Biochemist: The target is a barstar family protein from Actinomycetes: MPDQSDPVVPSWLRVSADPPARDSAVLAGAGSRTRAALFTEWAARLDFPDYFGRNWDAFEECLTDLVAERPRTLVVTDAAELLADEPPEQFGILLGVLGTVAAGAADPTAGPALRVLLHPGPAGPDALRRRIGAALS

The starting minibinder is: MPTAKDLRRAERHVARAERKYQLAKQGKPVPVKDDTPEYANMTPEEKQKYLLELYQARLAALRAARQ

Computed backbone of the complex, before any changes:
Amino acid sequence: MPDQSDPVVPSWLRVSADPPARDSAVLAGAGSRTRAALFTEWAARLDFPDYFGRNWDAFEECLTDLVAERPRTLVVTDAAELLADEPPEQFGILLGVLGTVAAGAADPTAGPALRVLLHPGPAGPDALRRRIGAALS
Amino acid sequence: MPTAKDLRRAERHVARAERKYQLAKQGKPVPVKDDTPEYANMTPEEKQKYLLELYQARLAALRAARQ
Repeated sequence: MPDQSDPVVPSWLRVSADPPARDSAVLAGAGSRTRAALFTEWAARLDFPDYFGRNWDAFEECLTDLVAERPRTLVVTDAAELLADEPPEQFGILLGVLGTVAAGAADPTAGPALRVLLHPGPAGPDALRRRIGAALS
Repeated sequence: MPTAKDLRRAERHVARAERKYQLAKQGKPVPVKDDTPEYANMTPEEKQKYLLELYQARLAALRAARQ
């Protein structure tokens, strides 16, 4: 049996190279290396309002509005690059925001309000899974 | 010029901020994700009141711009 010490990835989050479903929003991890670039990329791709305040609390509110219309799946390409030029705590804040939004389903029996698929880069999924585990601990 | 969609989203943001403020007044936990110097000397209730007032001001500005 494998060692049970491996980090547990939440049910709303997957690391996989699976192709995006037709109705998924695709976000460029390569365009999201800093917090400012992430806010620009995600606001454009997810149609956040022009008055989006470009901070994490505002980002959470905009995502909450998005999933209130219907559940969403986000696919992040080159996901190892997410916030790679920021202190590691910023990635933890991103995952915390996404988890809060995912848990906000109007009907919890329908699954999470938000699902996020992270495409690993050329280094493969293991480094990304370790980064996720460190951010969630 | 703000659209009707912009106003509806801003109204939802105010409504959620009002609920968070009421929870904080009851002493219930309401996490704040940003770490900004303005928060350093605020209680949890003060943080939520500050955010409510910010969203109310943004909504008022959007309403004024549509007139």

How does it sit?

Structural biologist: All structures and outcomes here are computed, with no binding measured. The binder's first helix faces an acidic surface: its K5 pairs with target D47, while its R12, R16 and K20 form salt bridges across target E61 and D65. From the binder's loop, K33 reaches target E60, and D34 hydrogen-bonds to the backbone of target W56 and D57.

Biochemist: Could V32G weaken the interaction?

Structural biologist: Yes, weaker binding is predicted. This loop valine only grazes target D57, yet the glycine candidate has no reliable placement, perhaps because the loop becomes too flexible. The starting design remains the incumbent.

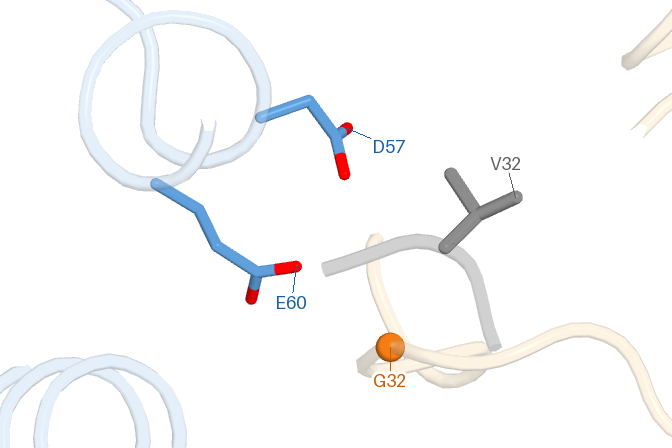
V32G overlaid on the earlier pose near target D57 and E60, with the old side chain gray, the new orange and target residues blue. These views use one predicted model apiece and draw its polar contacts as dashes; only those that persist from model to model count as bonds in the text.

Biochemist: Could D6Y boost affinity?

Structural biologist: No, predicted binding stays about level. The first-helix aspartate has no stable target contact, and the tyrosine candidate's pose is uncertain, so there is no evidence that the ring adds packing. It isn't kept.

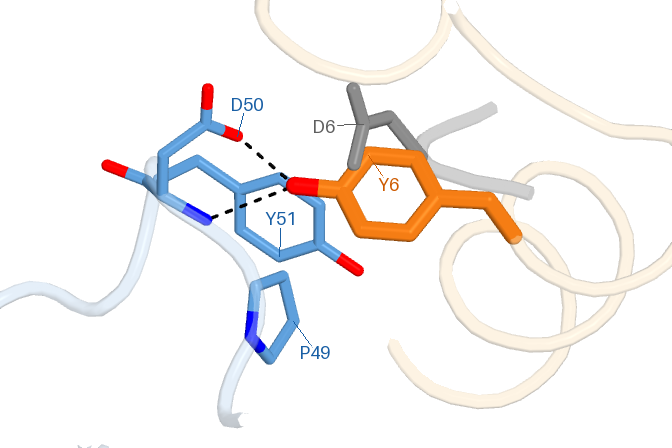
D6Y with target P49, D50 and Y51.

Biochemist: Would a K33Q candidate lose grip?

Structural biologist: Yes, its grip is expected to loosen, so lysine stays. It pairs with target E60 and rests against target V97. Neutral glutamine cannot make that salt bridge, a plausible cause, though its own placement is unresolved.

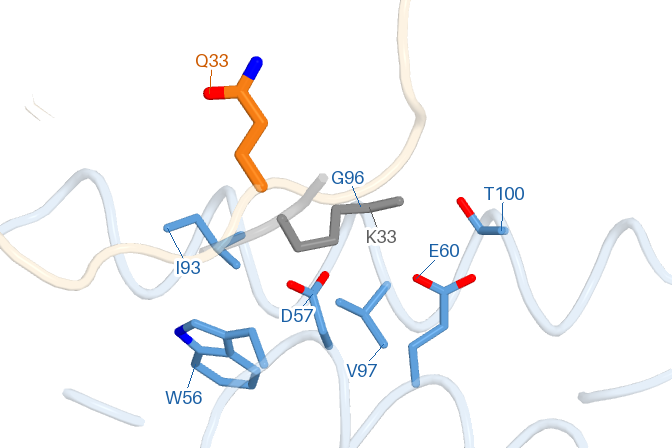
K33Q with target D57, E60 and V97.

Biochemist: What's the verdict on L51V?

Structural biologist: Favorable: much stronger predicted binding, making this the incumbent. Neither side chain at this second-helix position touches the target consistently, so direct contacts don't explain the gain.

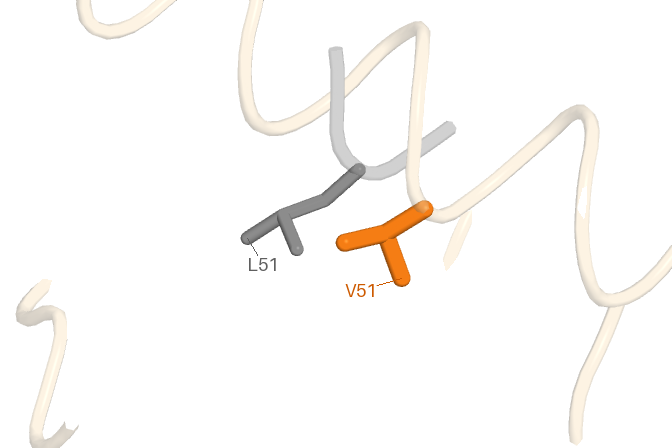
L51V, with no target residue close enough to draw.

Biochemist: Is A10Q/R58I favorable or unfavorable?

Structural biologist: Strongly unfavorable in the prediction, and dropped. Binder A10 on the first helix brushes target Y51, and binder R58 on the second lies against that ring. The candidate finds no dependable pose, and this pair alone cannot show which edit is responsible.

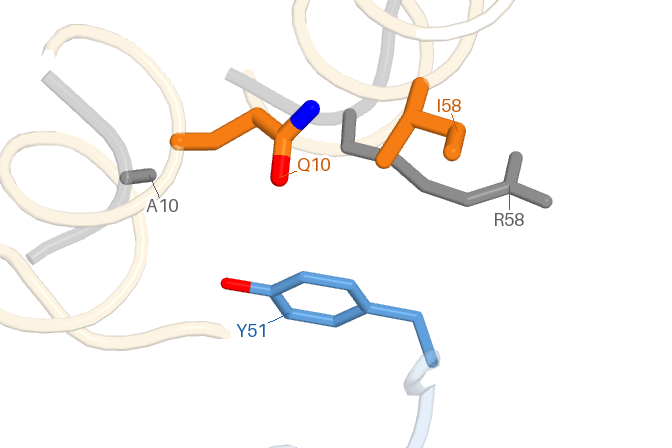
A10Q/R58I with target Y51.

Biochemist: Could V32G weaken the interaction with L51V in place?

Structural biologist: Yes, the predicted loss is large, so valine stays. Glycine still skims target D57, and binder K33 gains packing against target I93, but binder D34 loses its hydrogen bond and packing with target W56. The valine may help position its neighbors.

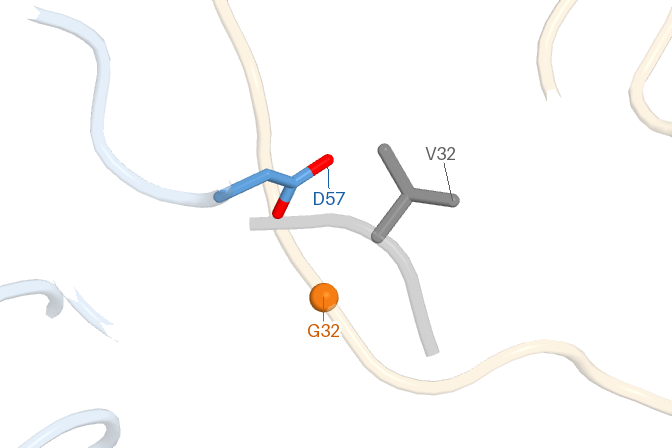
V32G with target D57.

Biochemist: Could R9N boost affinity?

Structural biologist: No, computed binding stays roughly level, and the incumbent stands. Asparagine keeps this first-helix position against target D65 but gives up target P49 and the hydrogen bond to target D47's backbone. Other contacts shift, including a new salt bridge from binder R16 to target E60, which may compensate.

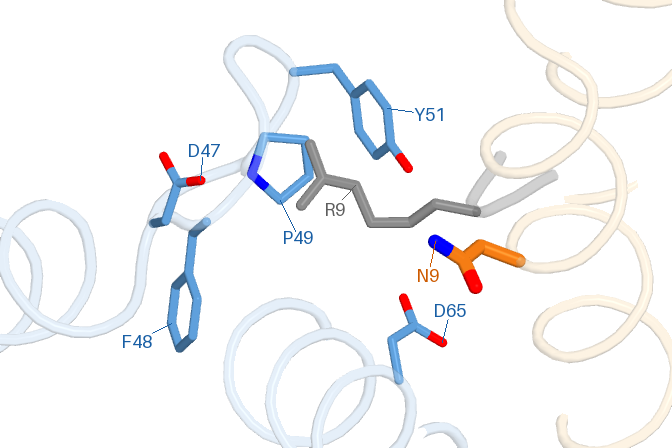
R9N with target D47, P49 and D65.

Biochemist: Would a P31F candidate lose grip?

Structural biologist: Yes, its modelled grip loosens sharply, with no clear pose, so proline stays. It has no persistent target contact, but its ring restricts the backbone and may hold the loop in shape.

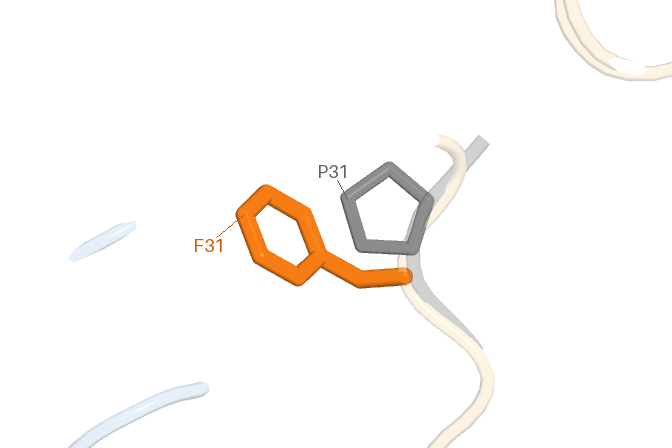
P31F, with no target residue near enough to show.

Biochemist: What's the verdict on R9E/R58K?

Structural biologist: Unfavorable: far weaker predicted binding and no trustworthy pose, so neither is kept. Binder R9 contacts target D47 and D65, which could repel a glutamate. Lysine also lacks the flat guanidinium group that binder R58 can offer target Y51. Either could matter.

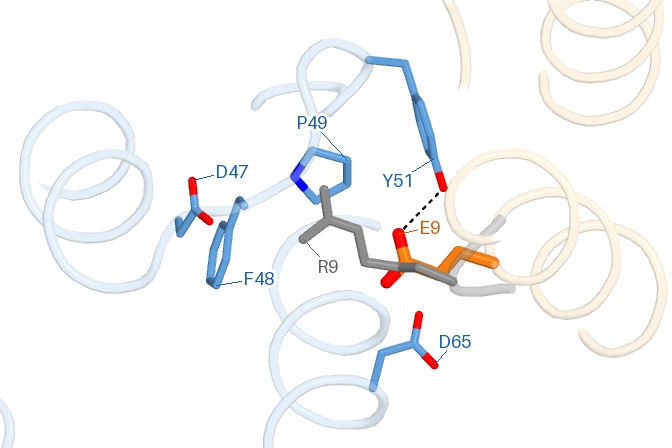
R9E with target D47, P49 and D65.

Biochemist: Is R58I alone favorable or unfavorable?

Structural biologist: Favorable, by prediction, and it joins the incumbent. Like arginine, isoleucine lies against target Y51, and a compact hydrophobic group may suit that ring better. This suggests the A10Q/R58I loss comes from glutamine, alone or in combination.

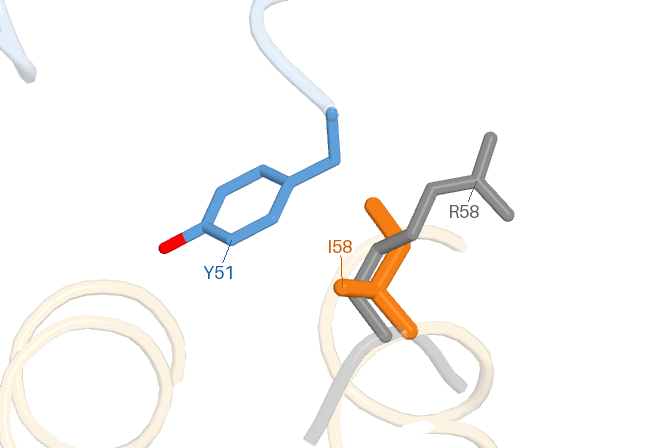
R58I with target Y51.

Biochemist: Could R16K/L62V weaken the interaction?

Structural biologist: Yes, a large loss is predicted, and both are discarded. Lysine keeps the arginine's salt bridge to target E61 but loses target D65 and T64, perhaps because one amine spans less than a guanidinium. On the second helix, the shorter valine loses the leucine's contact with target Y51. Their effects can't be separated.

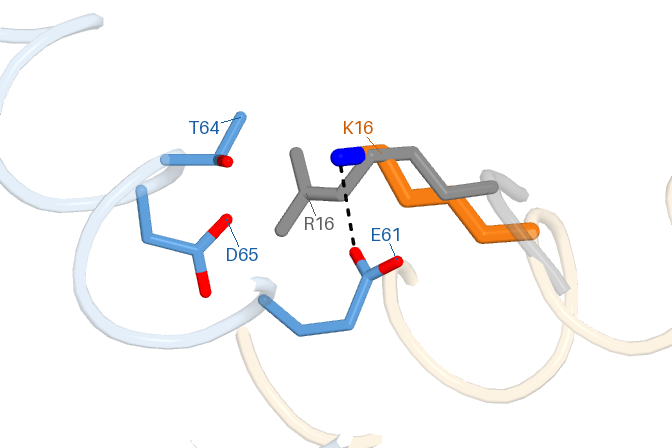
R16K with target E61, T64 and D65.

Biochemist: Could Y55F boost affinity?

Structural biologist: Yes, it is expected to, and it is carried forward. This second-helix ring keeps target Y51 and adds target E61, which binder H13 now hydrogen-bonds. Removing the hydroxyl may let the ring settle better, although binder A10, H13 and L62 lose contacts with target Y51.

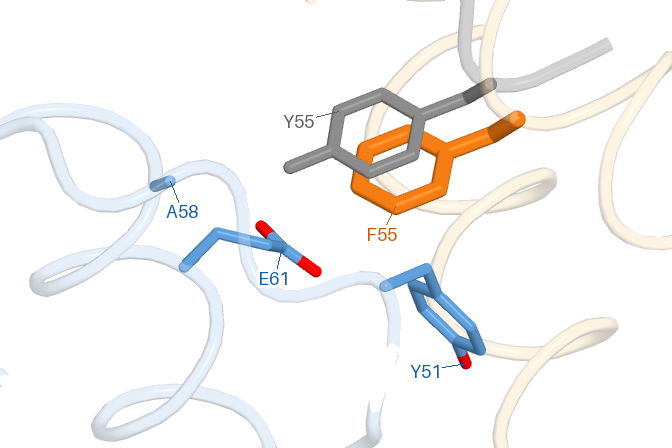
Y55F with target Y51, A58 and E61.

Biochemist: Would a P31E/D34E candidate lose grip?

Structural biologist: Yes, its predicted grip loosens greatly, and the incumbent holds. Binder P31 only brushes target D57, but binder D34 now pairs with target R35 besides bonding to the target backbone. A longer acid might not fit, and an extra one might be repelled; without a reliable pose, both remain guesses.

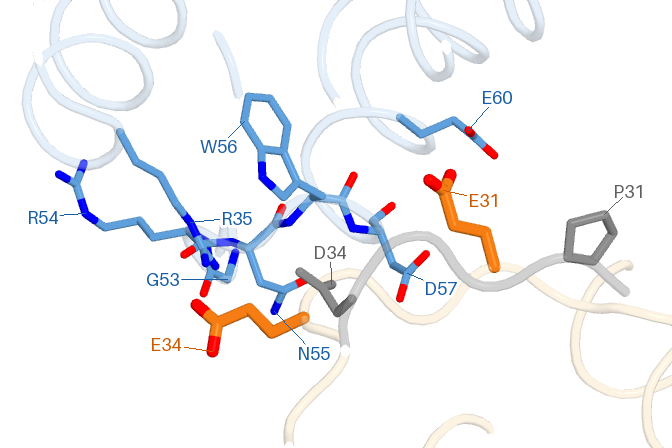
P31E/D34E overlaid on the earlier pose, with target R35, N55, W56 and D57.

Biochemist: What's the verdict on D34I?

Structural biologist: Unfavorable: much weaker computed binding and no settled pose, so aspartate stays. Isoleucine's side chain can neither pair with target R35 nor accept hydrogen bonds from the target backbone. That polar fit appears valuable despite the like charge of target D57 nearby.

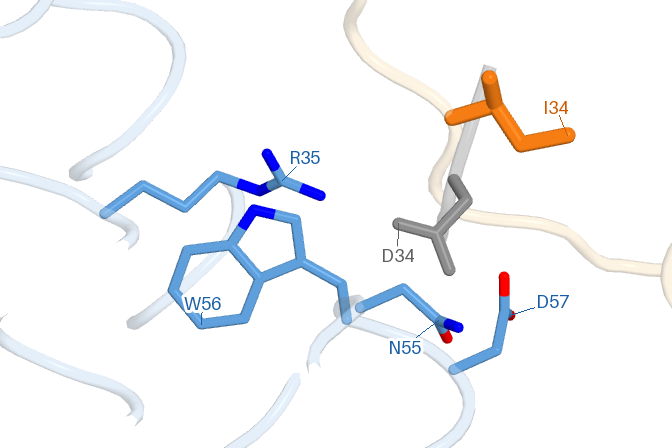
D34I with target R35, N55, W56 and D57.

Biochemist: Is D35N/Y50K favorable or unfavorable?

Structural biologist: Favorable as modelled, and both enter the incumbent. Neither original residue has a lasting target contact. The loop asparagine hydrogen-bonds to target Q90 and rests against target I93, while the second-helix lysine makes no steady contact. Both make the binder more positive, which may suit this acidic target, so neither gets sole credit.

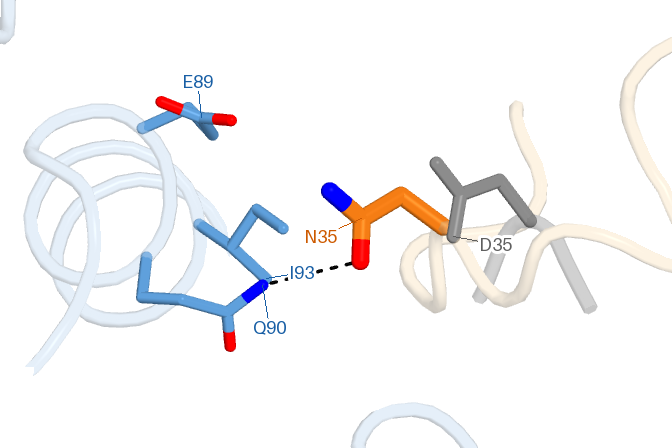
D35N with target E89, Q90 and I93.

Biochemist: Could R9M/L62Q weaken the interaction?

Structural biologist: Yes, predicted binding falls steeply, and the pair is dropped. Methionine retains target P49 and adds target D65, glutamine still meets target Y51, and binder D6 loses its packing there. These modest shifts hardly explain the loss; removing a positive charge or putting a polar group against the ring might contribute.

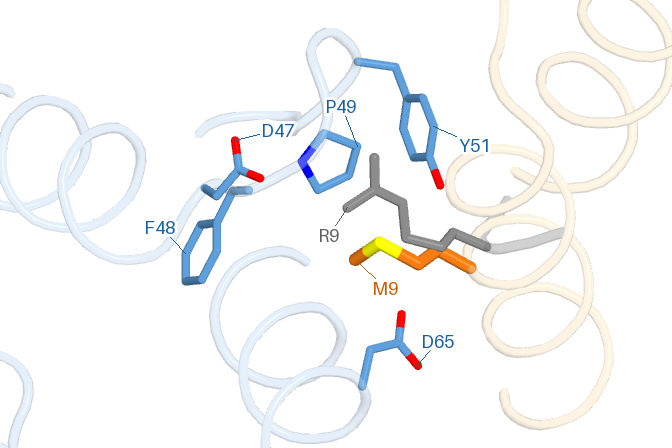
R9M with target P49, Y51 and D65.

Biochemist: Could V32P boost affinity?

Structural biologist: No, it is predicted to reduce binding, so valine stays. Proline trades a glancing contact with target D57 for packing against target V97, and binder K47 gains a salt bridge to target D57. However, binder K33 loses its backbone hydrogen bond to that residue and its packing with target W56 and E60, suggesting a distorted loop.

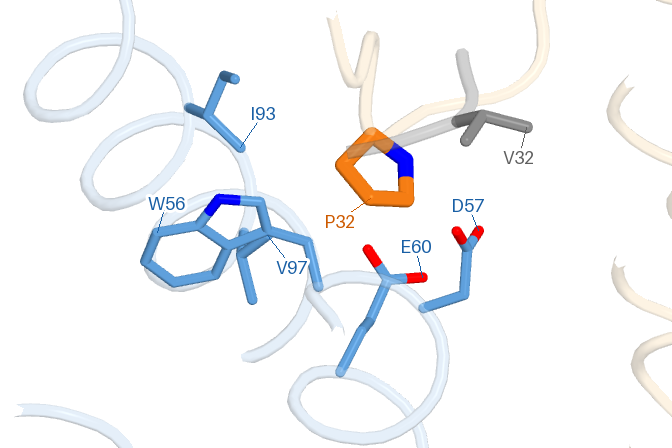
V32P, with the old binder overlaid on the new pose near target W56, D57, E60 and V97.

Biochemist: Which design comes out best overall?

Structural biologist: The one carrying D35N/Y50K/L51V/Y55F/R58I, with a confidently modelled interface and far better predicted binding than the start: MPTAKDLRRAERHVARAERKYQLAKQGKPVPVKDNTPEYANMTPEEKQKKVLELFQAILAALRAARQ

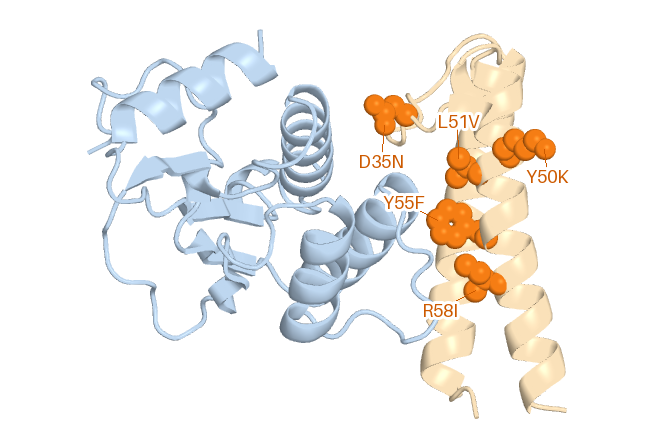
The final complex, with the target pale blue, the binder pale orange and side chains that differ from the start as orange spheres.

Biochemist: What does this target want from a binder?

Structural biologist: The predictions favor a basic first helix, with binder R12, R16 and K20 facing target E60, E61 and D65. Around target Y51, they favor the binder's small A10 and hydrophobic I58 and L62, with its F55 against target A58 and E61. Binder V51 brings the largest predicted step and finally lies against target D57. The loop needs K33's charge for target E60 and D34's short acid for target R35 and the nearby backbone, while binder N35 offers an amide to target Q90.

They disfavor stripping those loop charges, putting glycine or proline at binder position 32, or swapping its P31 for a bulky ring, even though these last two positions hardly touch the target. Evidence for binder positions 10, 16, 35, 50 and 62 comes from paired edits, and for 12 and 20 from contacts alone, so those preferences are less certain.